The target is ferrous iron transport protein A, a small bacterial protein involved in iron uptake. The site is an exposed strand, together with the strands, loops and helices around it, and the binder is an 87-residue miniprotein. All structures and effects on binding described here are computed, not measured.

Target sequence: MVERIPLTDMKTGETGKVVEILAGRGVHNRLRALGLRDGVKVTKVSAAFARGPVVLQVYGAQTALGFGISHKIIVDVKR

Starting binder: MSEYSELVRLMAELAARLHGSDDVDFSLTREDAEELLEILLSGEEDLSDEEIIEIMRRRAVGKLKFEGPEDREYAARVIREFARERR

Structure prediction before any mutation:
Amino acid sequence: MVERIPLTDMKTGETGKVVEILAGRGVHNRLRALGLRDGVKVTKVSAAFARGPVVLQVYGAQTALGFGISHKIIVDVKR
Amino acid sequence: MSEYSELVRLMAELAARLHGSDDVDFSLTREDAEELLEILLSGEEDLSDEEIIEIMRRRAVGKLKFEGPEDREYAARVIREFARERR
């Protein structure tokens, strides 16, 4: 079953697919520069602390994002 | 957790402490992380605080801001300790 959740709700080690980014053009452009856009697979590597930055694996790079931005990234996860 | 993932998490924690937890966005490839670790593990004591900070900033894509000399000194100290623990 596929669930659509904020990236911040992903479990460590879980892989999801980005389906929506609820942000303006500037944030979209920054995230694209980090490899994040519709259709991209992401794996949650860690969270620094509760409501802290999230670390993701995106292809050959790890990407750290603050909680606020991460909360606006919506992913489909298979559960 | 691999040294790569530990380094990225440490850099994220530093950014959150110094910028604010919502103002963190950067990316680091495995290749760049391995090069950074190699530099730190083989000779961090030969580098100034500013050199350590600049090496980190140049290798990451995105925002890594270390404003002010106190913040840069703190960040460099944390990175030096990370390297020392892994020798």
């Amino acid at each position: 079953m596929v669930e659509r959740i904020p990236l911040t709700d992903m479990k460590t080690g879980e892989t999801g697919k980005v389906v929506e980014i609820l942000a303006g053009r500037g944030v979209h452009n920054r995230l694209r520069a980090l490899g994040l856009r519709d259709g991209v697979k992401v794996t949650k590597v860690s969270a620094a602390f509760a409501r802290g930055p999230v670390v993701l694996q995106v292809y050959g790079a790890q990407t750290a994002l603050g909680f606020g931005i991460s909360h606006k990234i919506i992913v489909d996860v298979k559960r | 957790m691999s040294e790569y993932s530990e380094l990225v998490r440490l850099m994220a924690e530093l950014a959150a402490r110094l910028h604010g937890s919502d103002d963190v966005d950067f990316s680091l490839t495995r290749e760049d992380a391995e090069e950074l670790l190699e530099i730190l593990l083989s000779g961090e004591e030969d580098l100034s605080d500013e050199e350590i900070i600049e090496i980190m900033r140049r290798r990451a894509v995105g925002k890594l801001k270390f404003e002010g000399p106190e913040d840069r000194e703190y960040a460099a100290r944390v990175i030096r300790e990370f390297a020392r623990e892994r020798r």

Binder residues 24 to 28 lie along target residues 62 to 66, joined by backbone hydrogen bonds as in a β-sheet. The binder's first helix covers the target's Ala48, Pro53, Val55 and Gln62, and binder Asp25 forms a salt bridge with target Arg30. Each trial is compared with the best design so far, called the reference, beginning with this one.

In trial 1, the D25A/T29S variant shows improved predicted binding. Strand residue 25 gives up its salt bridge to target Arg30, and the alanine only brushes that residue and the target's hydrophobic Leu34, Leu65 and Ile69. Ser29, like the threonine before it, grazes target Gly60 and Ala61. A charge may be poorly suited to position 25, though neither edit is tested alone. This variant becomes the reference.

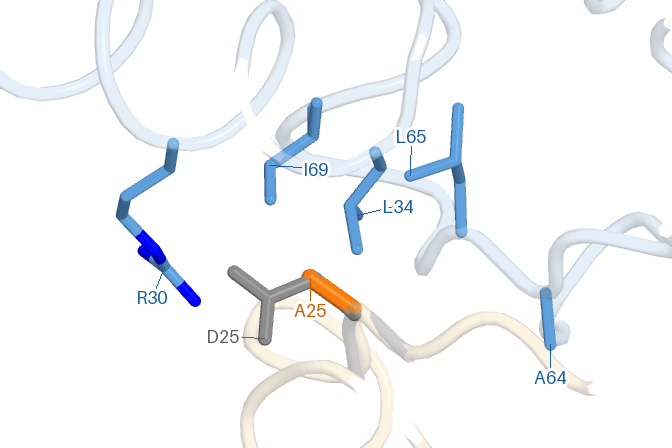
D25A near target Arg30, Leu34, Leu65 and Ile69, with the old side chain gray, the new one orange and target residues blue. In every panel, a dashed line is a polar contact in that particular model; some don't hold up in repeat predictions, and the text doesn't count them.

Trial 2, E13Q/V24K/R30H: a far worse binder, by prediction. Loop residue Lys24 keeps the backbone bond to target Gly66 but loses valine's packing on Pro53 and Ala64. Gln13 lets go of target Ala48, while binder His30 retains the backbone bond to Gly60. Putting a charge on a nonpolar patch is a plausible cause, and the edits are dropped.

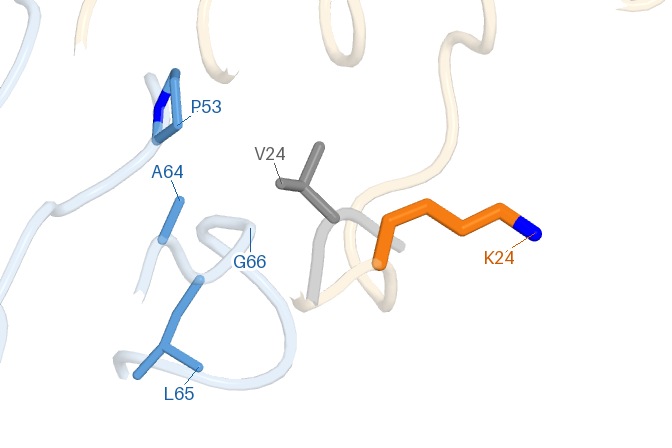
V24K beside target Pro53, Ala64, Leu65 and Gly66.

Once S5V/V8L/L28M is made in trial 3, the modeled interaction is undermined. In the first helix, Val5 trades serine's hydrogen bond to target Gln62 for packing on Val45 and Val55, and Leu8 loses touch with Val55. Met28 keeps the strand pairing. Binder Tyr4 also loses its bond to the Gln62 backbone, so the added hydrophobic bulk may unseat the helix. The reference stays.

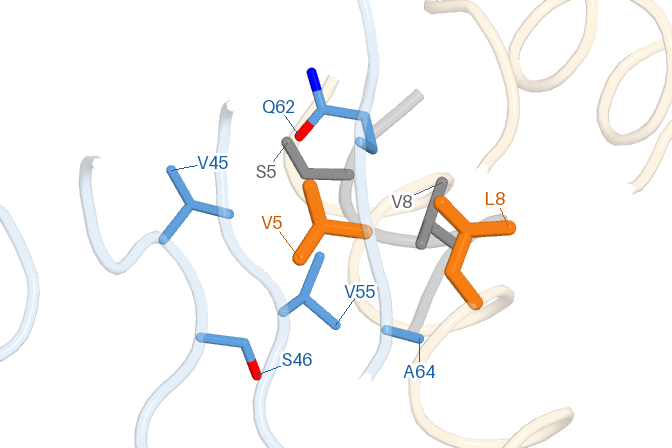
S5V and V8L with target Val45, Val55 and Gln62.

In trial 4, the modeled complex suggests that Y4L/F26I loosens binding. Leu4 still rests on target Gln62 but has no hydroxyl to bond with its backbone. Ile26 keeps its backbone bond to target Ala64 without the packing that the phenylalanine ring supplied. Either loss could matter, and both aromatic residues are retained.

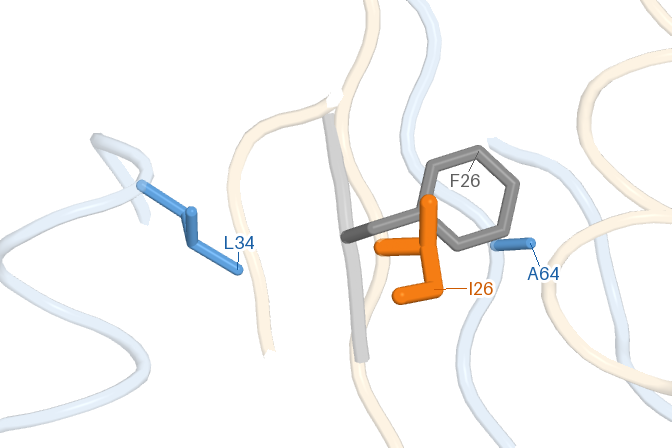
F26I near target Leu34 and Ala64.

In trial 5, the E13L/V24F variant's predicted affinity is about maintained. Leu13 only skims target Ala48, on which glutamate packed. Phe24 keeps target Pro53 and exchanges Ala64 for Leu65 and Gly66. These trades may cancel, and the reference is unchanged.

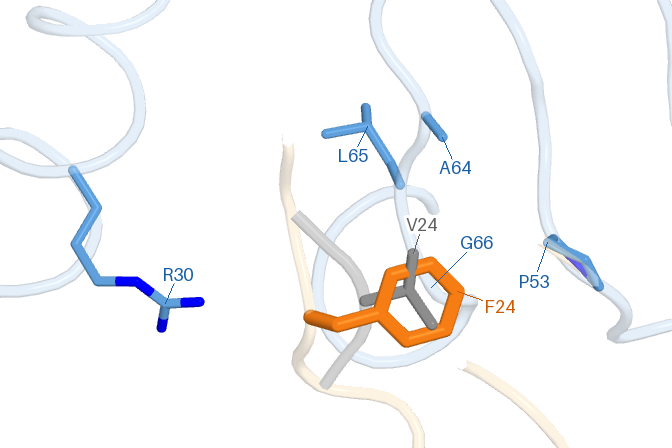
V24F with target Pro53, Ala64, Leu65 and Gly66.

In trial 6, V24F alone shows essentially unchanged predicted binding. The ring makes the same exchange of contacts, so in this background the larger hydrophobic side chain seems tolerated but unrewarded. Val24 stays.

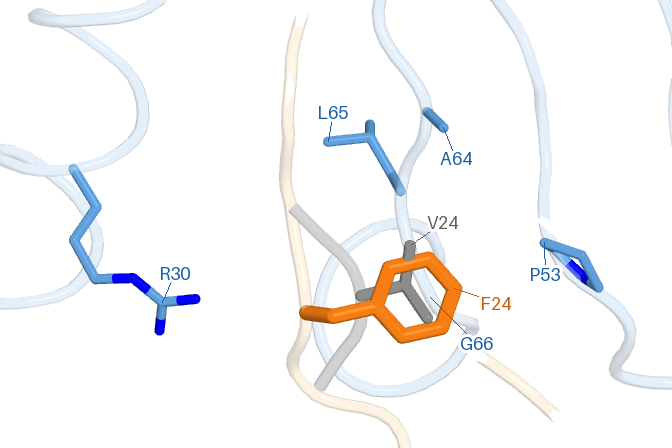
V24F near target Arg30, Pro53, Leu65 and Gly66.

Trial 7, R9L/L28I/G68S: a better predicted binder. In the first helix, Arg9 lay against target Ala48, whereas Leu9 packs on Val55, a natural partner for a nonpolar side chain. Ile28 keeps the backbone bond to target Gln62, and its β-branched shape generally suits strands. Binder Ser68, in a loop, makes no steady contact. The credit cannot be divided, and all three edits enter the reference.

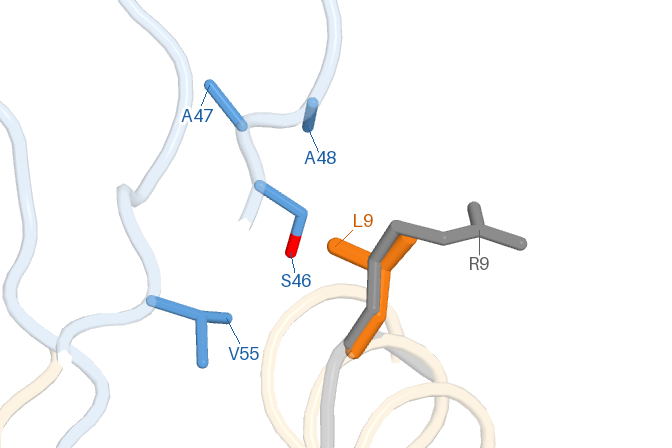
R9L with target Ser46, Ala47, Ala48 and Val55.

Once A12G/V24F/V61G is made in trial 8, the predicted interaction is weakened. Gly12 lacks the methyl group that packed on target Pro53, and binder loop residue 61 no longer reaches target Leu34. Phe24 again shifts from Ala64 to Pro53, Leu65 and Gly66. The glycines remove packing and may also make the binder floppier. None of these edits is kept.

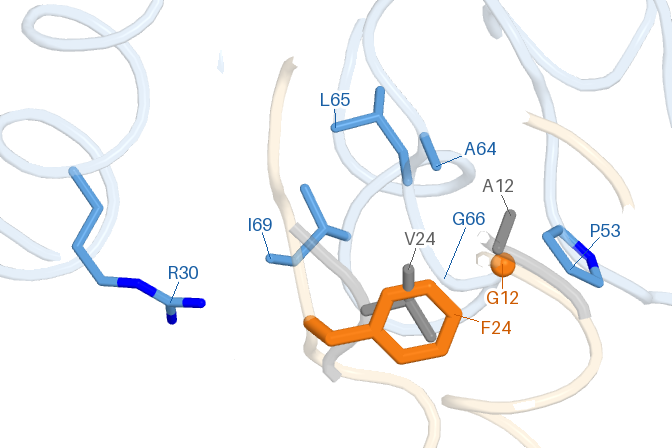
V24F and A12G around target Pro53, Ala64, Leu65 and Gly66.

For trial 9, modeling suggests that Y4M/S27T loosens binding. Thr27 adds to serine's packing on target Thr63, touching Leu34 and hydrogen bonding to Thr63 and the Gln62 backbone. However, Met4 loses tyrosine's bond to that backbone, and binder Val61 leaves Leu34. The loss at position 4 echoes trial 4 and hints that the tyrosine matters. The reference stands.

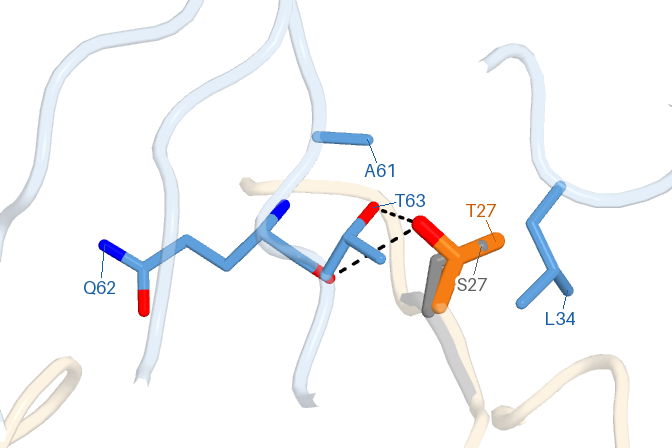
S27T with target Leu34, Ala61, Gln62 and Thr63.

In trial 10, the A25W variant's computed affinity increases. Where alanine barely reached the target, tryptophan packs on Arg30 and Leu34. A broad indole ring can lie against both an arginine and a leucine, which probably explains the gain. This single edit is carried into the reference.

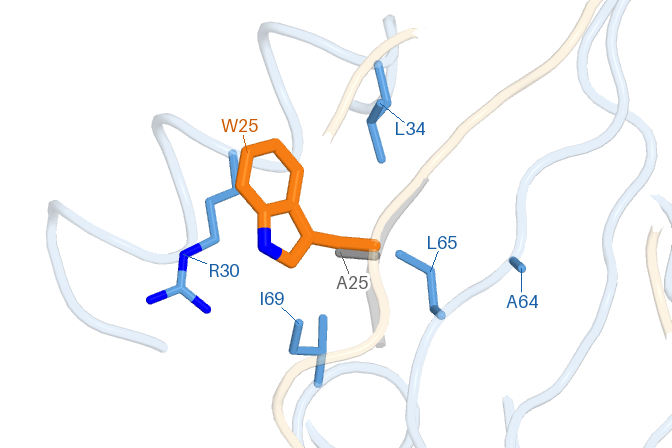
A25W with target Arg30, Leu34, Leu65 and Ile69.

In trial 11, the V24F/K63D variant shows reduced predicted binding. Binder loop residue 63, previously without steady contact, forms a salt bridge to target Arg30, but binder Asp23 loses the bridge it has in the reference. Phe24 keeps target Pro53 and gains Gly66 while giving up Ala64 and Leu65. The new charge pair appears merely to replace an old one, and the variant is set aside.

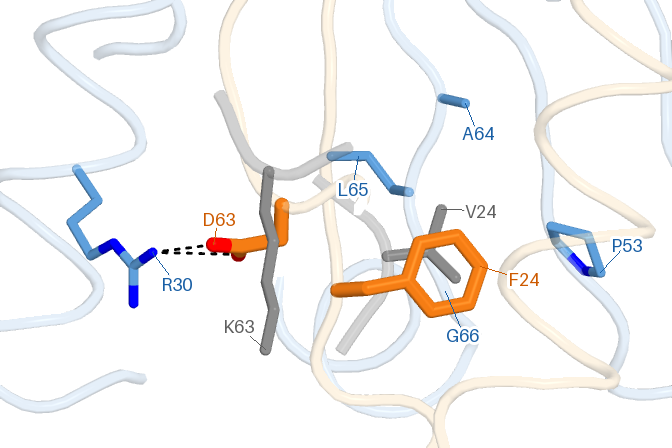
V24F and K63D with target Arg30, Pro53 and Gly66.

Trial 12, V24F alone: a far worse binder in the model. Phe24 packs on target Pro53, Leu65 and Gly66 but not Ala64, and binder Asp23 again loses its bridge to target Arg30. The same edit was neutral in trial 6, so the intervening changes, perhaps the neighboring Trp25, seem to make the ring costly. Val24 remains.

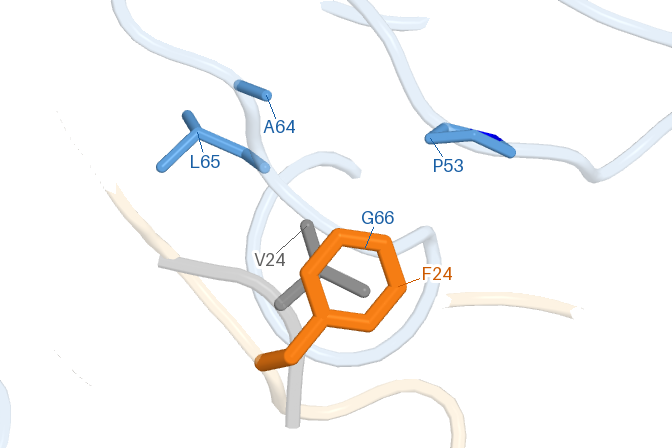
V24F against target Pro53, Ala64, Leu65 and Gly66.

Once V24F/W25A is made in trial 13, the predicted interaction is roughly preserved. Phe24 has the same partners as in trial 12, while Ala25 only grazes target Arg30 and Leu34. Removing the tryptophan thus relieves the penalty, suggesting that adjacent large rings are incompatible here. The Asp23 bridge is still absent, so its loss alone cannot explain trial 12. The reference is kept.

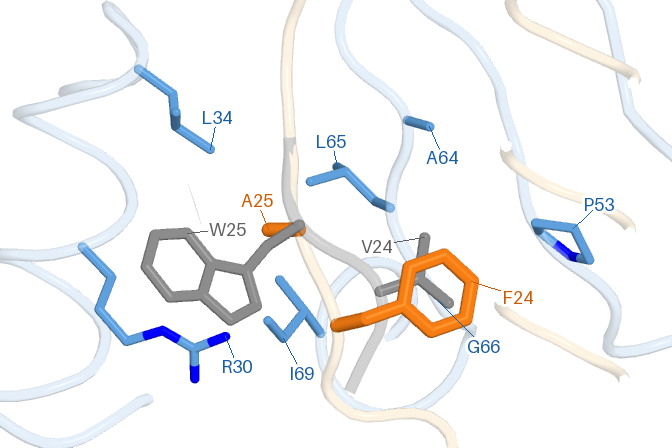
V24F and W25A with target Arg30, Leu34, Pro53 and Leu65.

In trial 14, the modeled complex suggests that W25A/A60T/K63D leaves binding about the same. Ala25 gives up the packing on target Arg30 and Leu34, and binder loop residues 60 and 63 have no steady target contact before or after. The contacts do not clearly explain why losing the tryptophan costs so little. Nothing is carried forward.

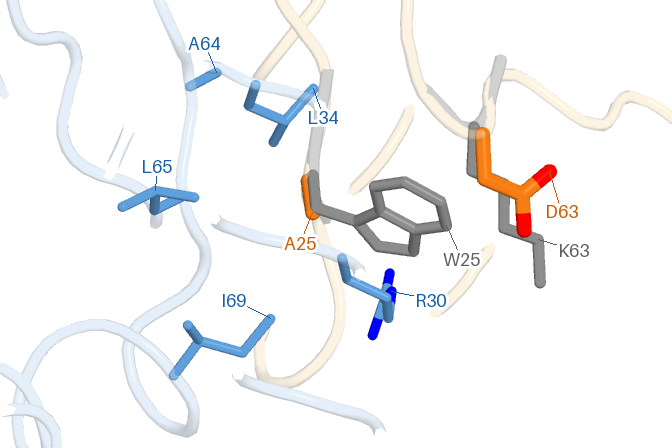
W25A and K63D with target Arg30, Leu34, Leu65 and Ile69.

In trial 15, the S42R/F66E variant's predicted affinity decreases. Neither binder position, one in the second helix and one in a loop, steadily touches the target in either design. Replacing a phenylalanine with a charge might disturb the binder's own fold, but the interface offers no explanation. Both edits are discarded.

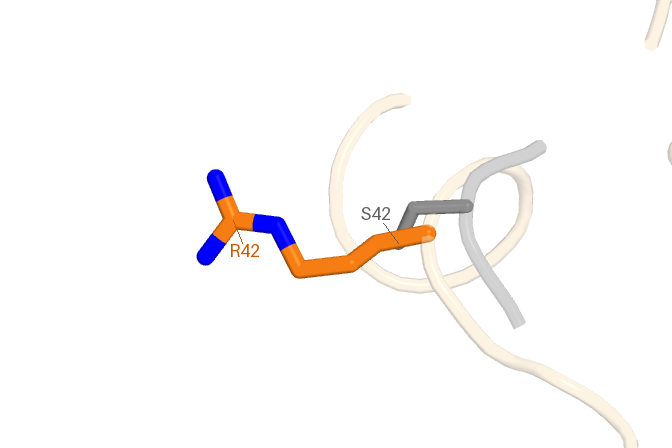
S42R, with no target residue close enough to be drawn.

In trial 16, the V8K/S27I variant shows greatly reduced predicted binding, and it cannot be placed on the target with confidence. In the reference, Val8 packs on target Val55 and Gln62, and Ser27 on Thr63. Burying a lysine or crowding the strand could each be responsible, but the new contacts are unknown. The reference holds.

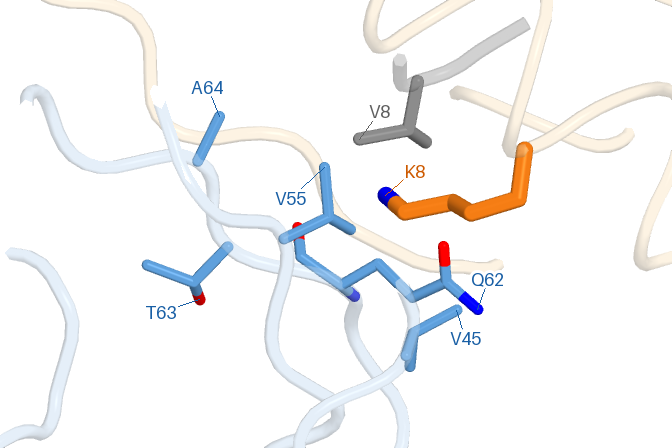
V8K laid onto the earlier design's pose, with target Val45, Val55 and Gln62.

Trial 17, A16E/V24F: a much poorer predicted binder. Helix residue Ala16 packed on target Pro53, whereas glutamate only brushes Arg51, Gly52 and Pro53, forming no salt bridge. Phe24 again loses target Ala64, and binder Asp23 loses target Arg30. Since V24F alone is already very costly, the glutamate's share is unclear. Neither edit is adopted.

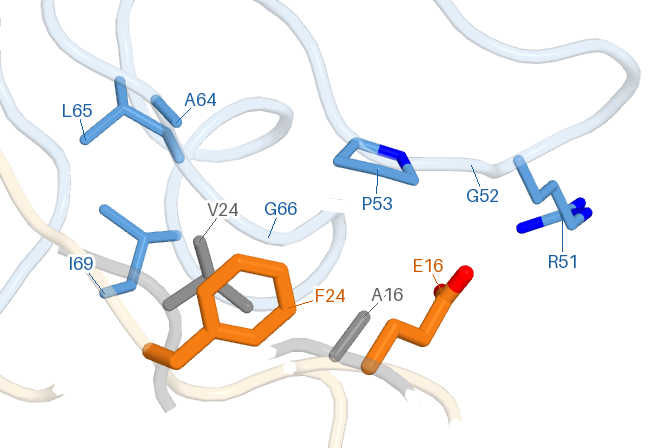
V24F and A16E with target Arg51, Pro53, Leu65 and Gly66.

Once W25A/A33G/K63D is made in trial 18, the modeled interaction is largely preserved. Ala25 loses the ring's packing on target Arg30 and Leu34, Asp63 just reaches Arg30, and binder Gly33, in the second helix, makes no steady contact. As in trial 14, an acid near the arginine may offset the missing tryptophan, though this is not isolated. The reference is unchanged.

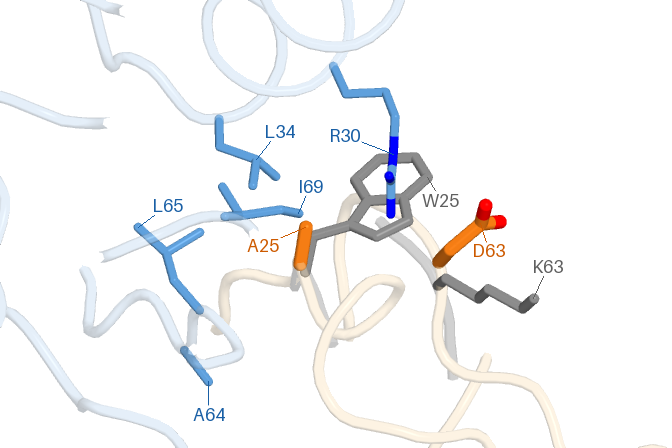
W25A and K63D near target Arg30, Leu34 and Ile69.

The best design overall is the one from trial 10, carrying R9L/D25W/L28I/T29S/G68S relative to the start. It is predicted to bind far better than the starting design, with a confidently modeled interface.

Final binder: MSEYSELVLLMAELAARLHGSDDVWFSISREDAEELLEILLSGEEDLSDEEIIEIMRRRAVGKLKFESPEDREYAARVIREFARERR

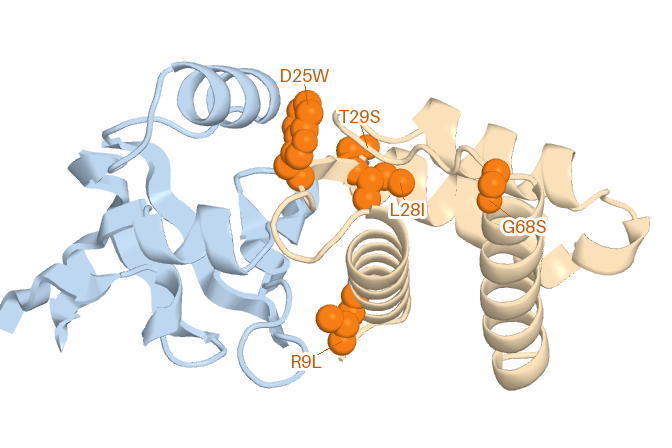
The whole final complex, with the target pale blue, the binder pale orange and side chains that differ from the start as orange spheres.

The predictions favor a binder that pairs its backbone with the target's exposed strand, using positions 24, 26 and 28 to bond with Gly66, Ala64 and Gln62. Along this segment they favor a compact valine at 24 against target Pro53, Ala64 and Leu65, and a tryptophan at 25 over target Arg30 and Leu34, although alanine does about as well in some combinations. Phe26, Ser27 and Ile28 complete the strand, while binder Asp23 supplies an acid for target Arg30 and binder Val61 helps cover Leu34.

On the first helix, the favored design offers hydrogen bonds from Tyr4 and Ser5 to target Gln62. Nonpolar Val8 and Leu9 cover the target's Val55 and Ala48, and small alanines at 12 and 16 rest on Pro53. Most of these preferences are inferred from combined edits and remain tentative.

The clearest thing to avoid is phenylalanine at 24 beside tryptophan at 25. The predictions also disfavor variants that put lysine at binder position 8 or 24, replace Tyr4, or strip packing side chains down to glycine.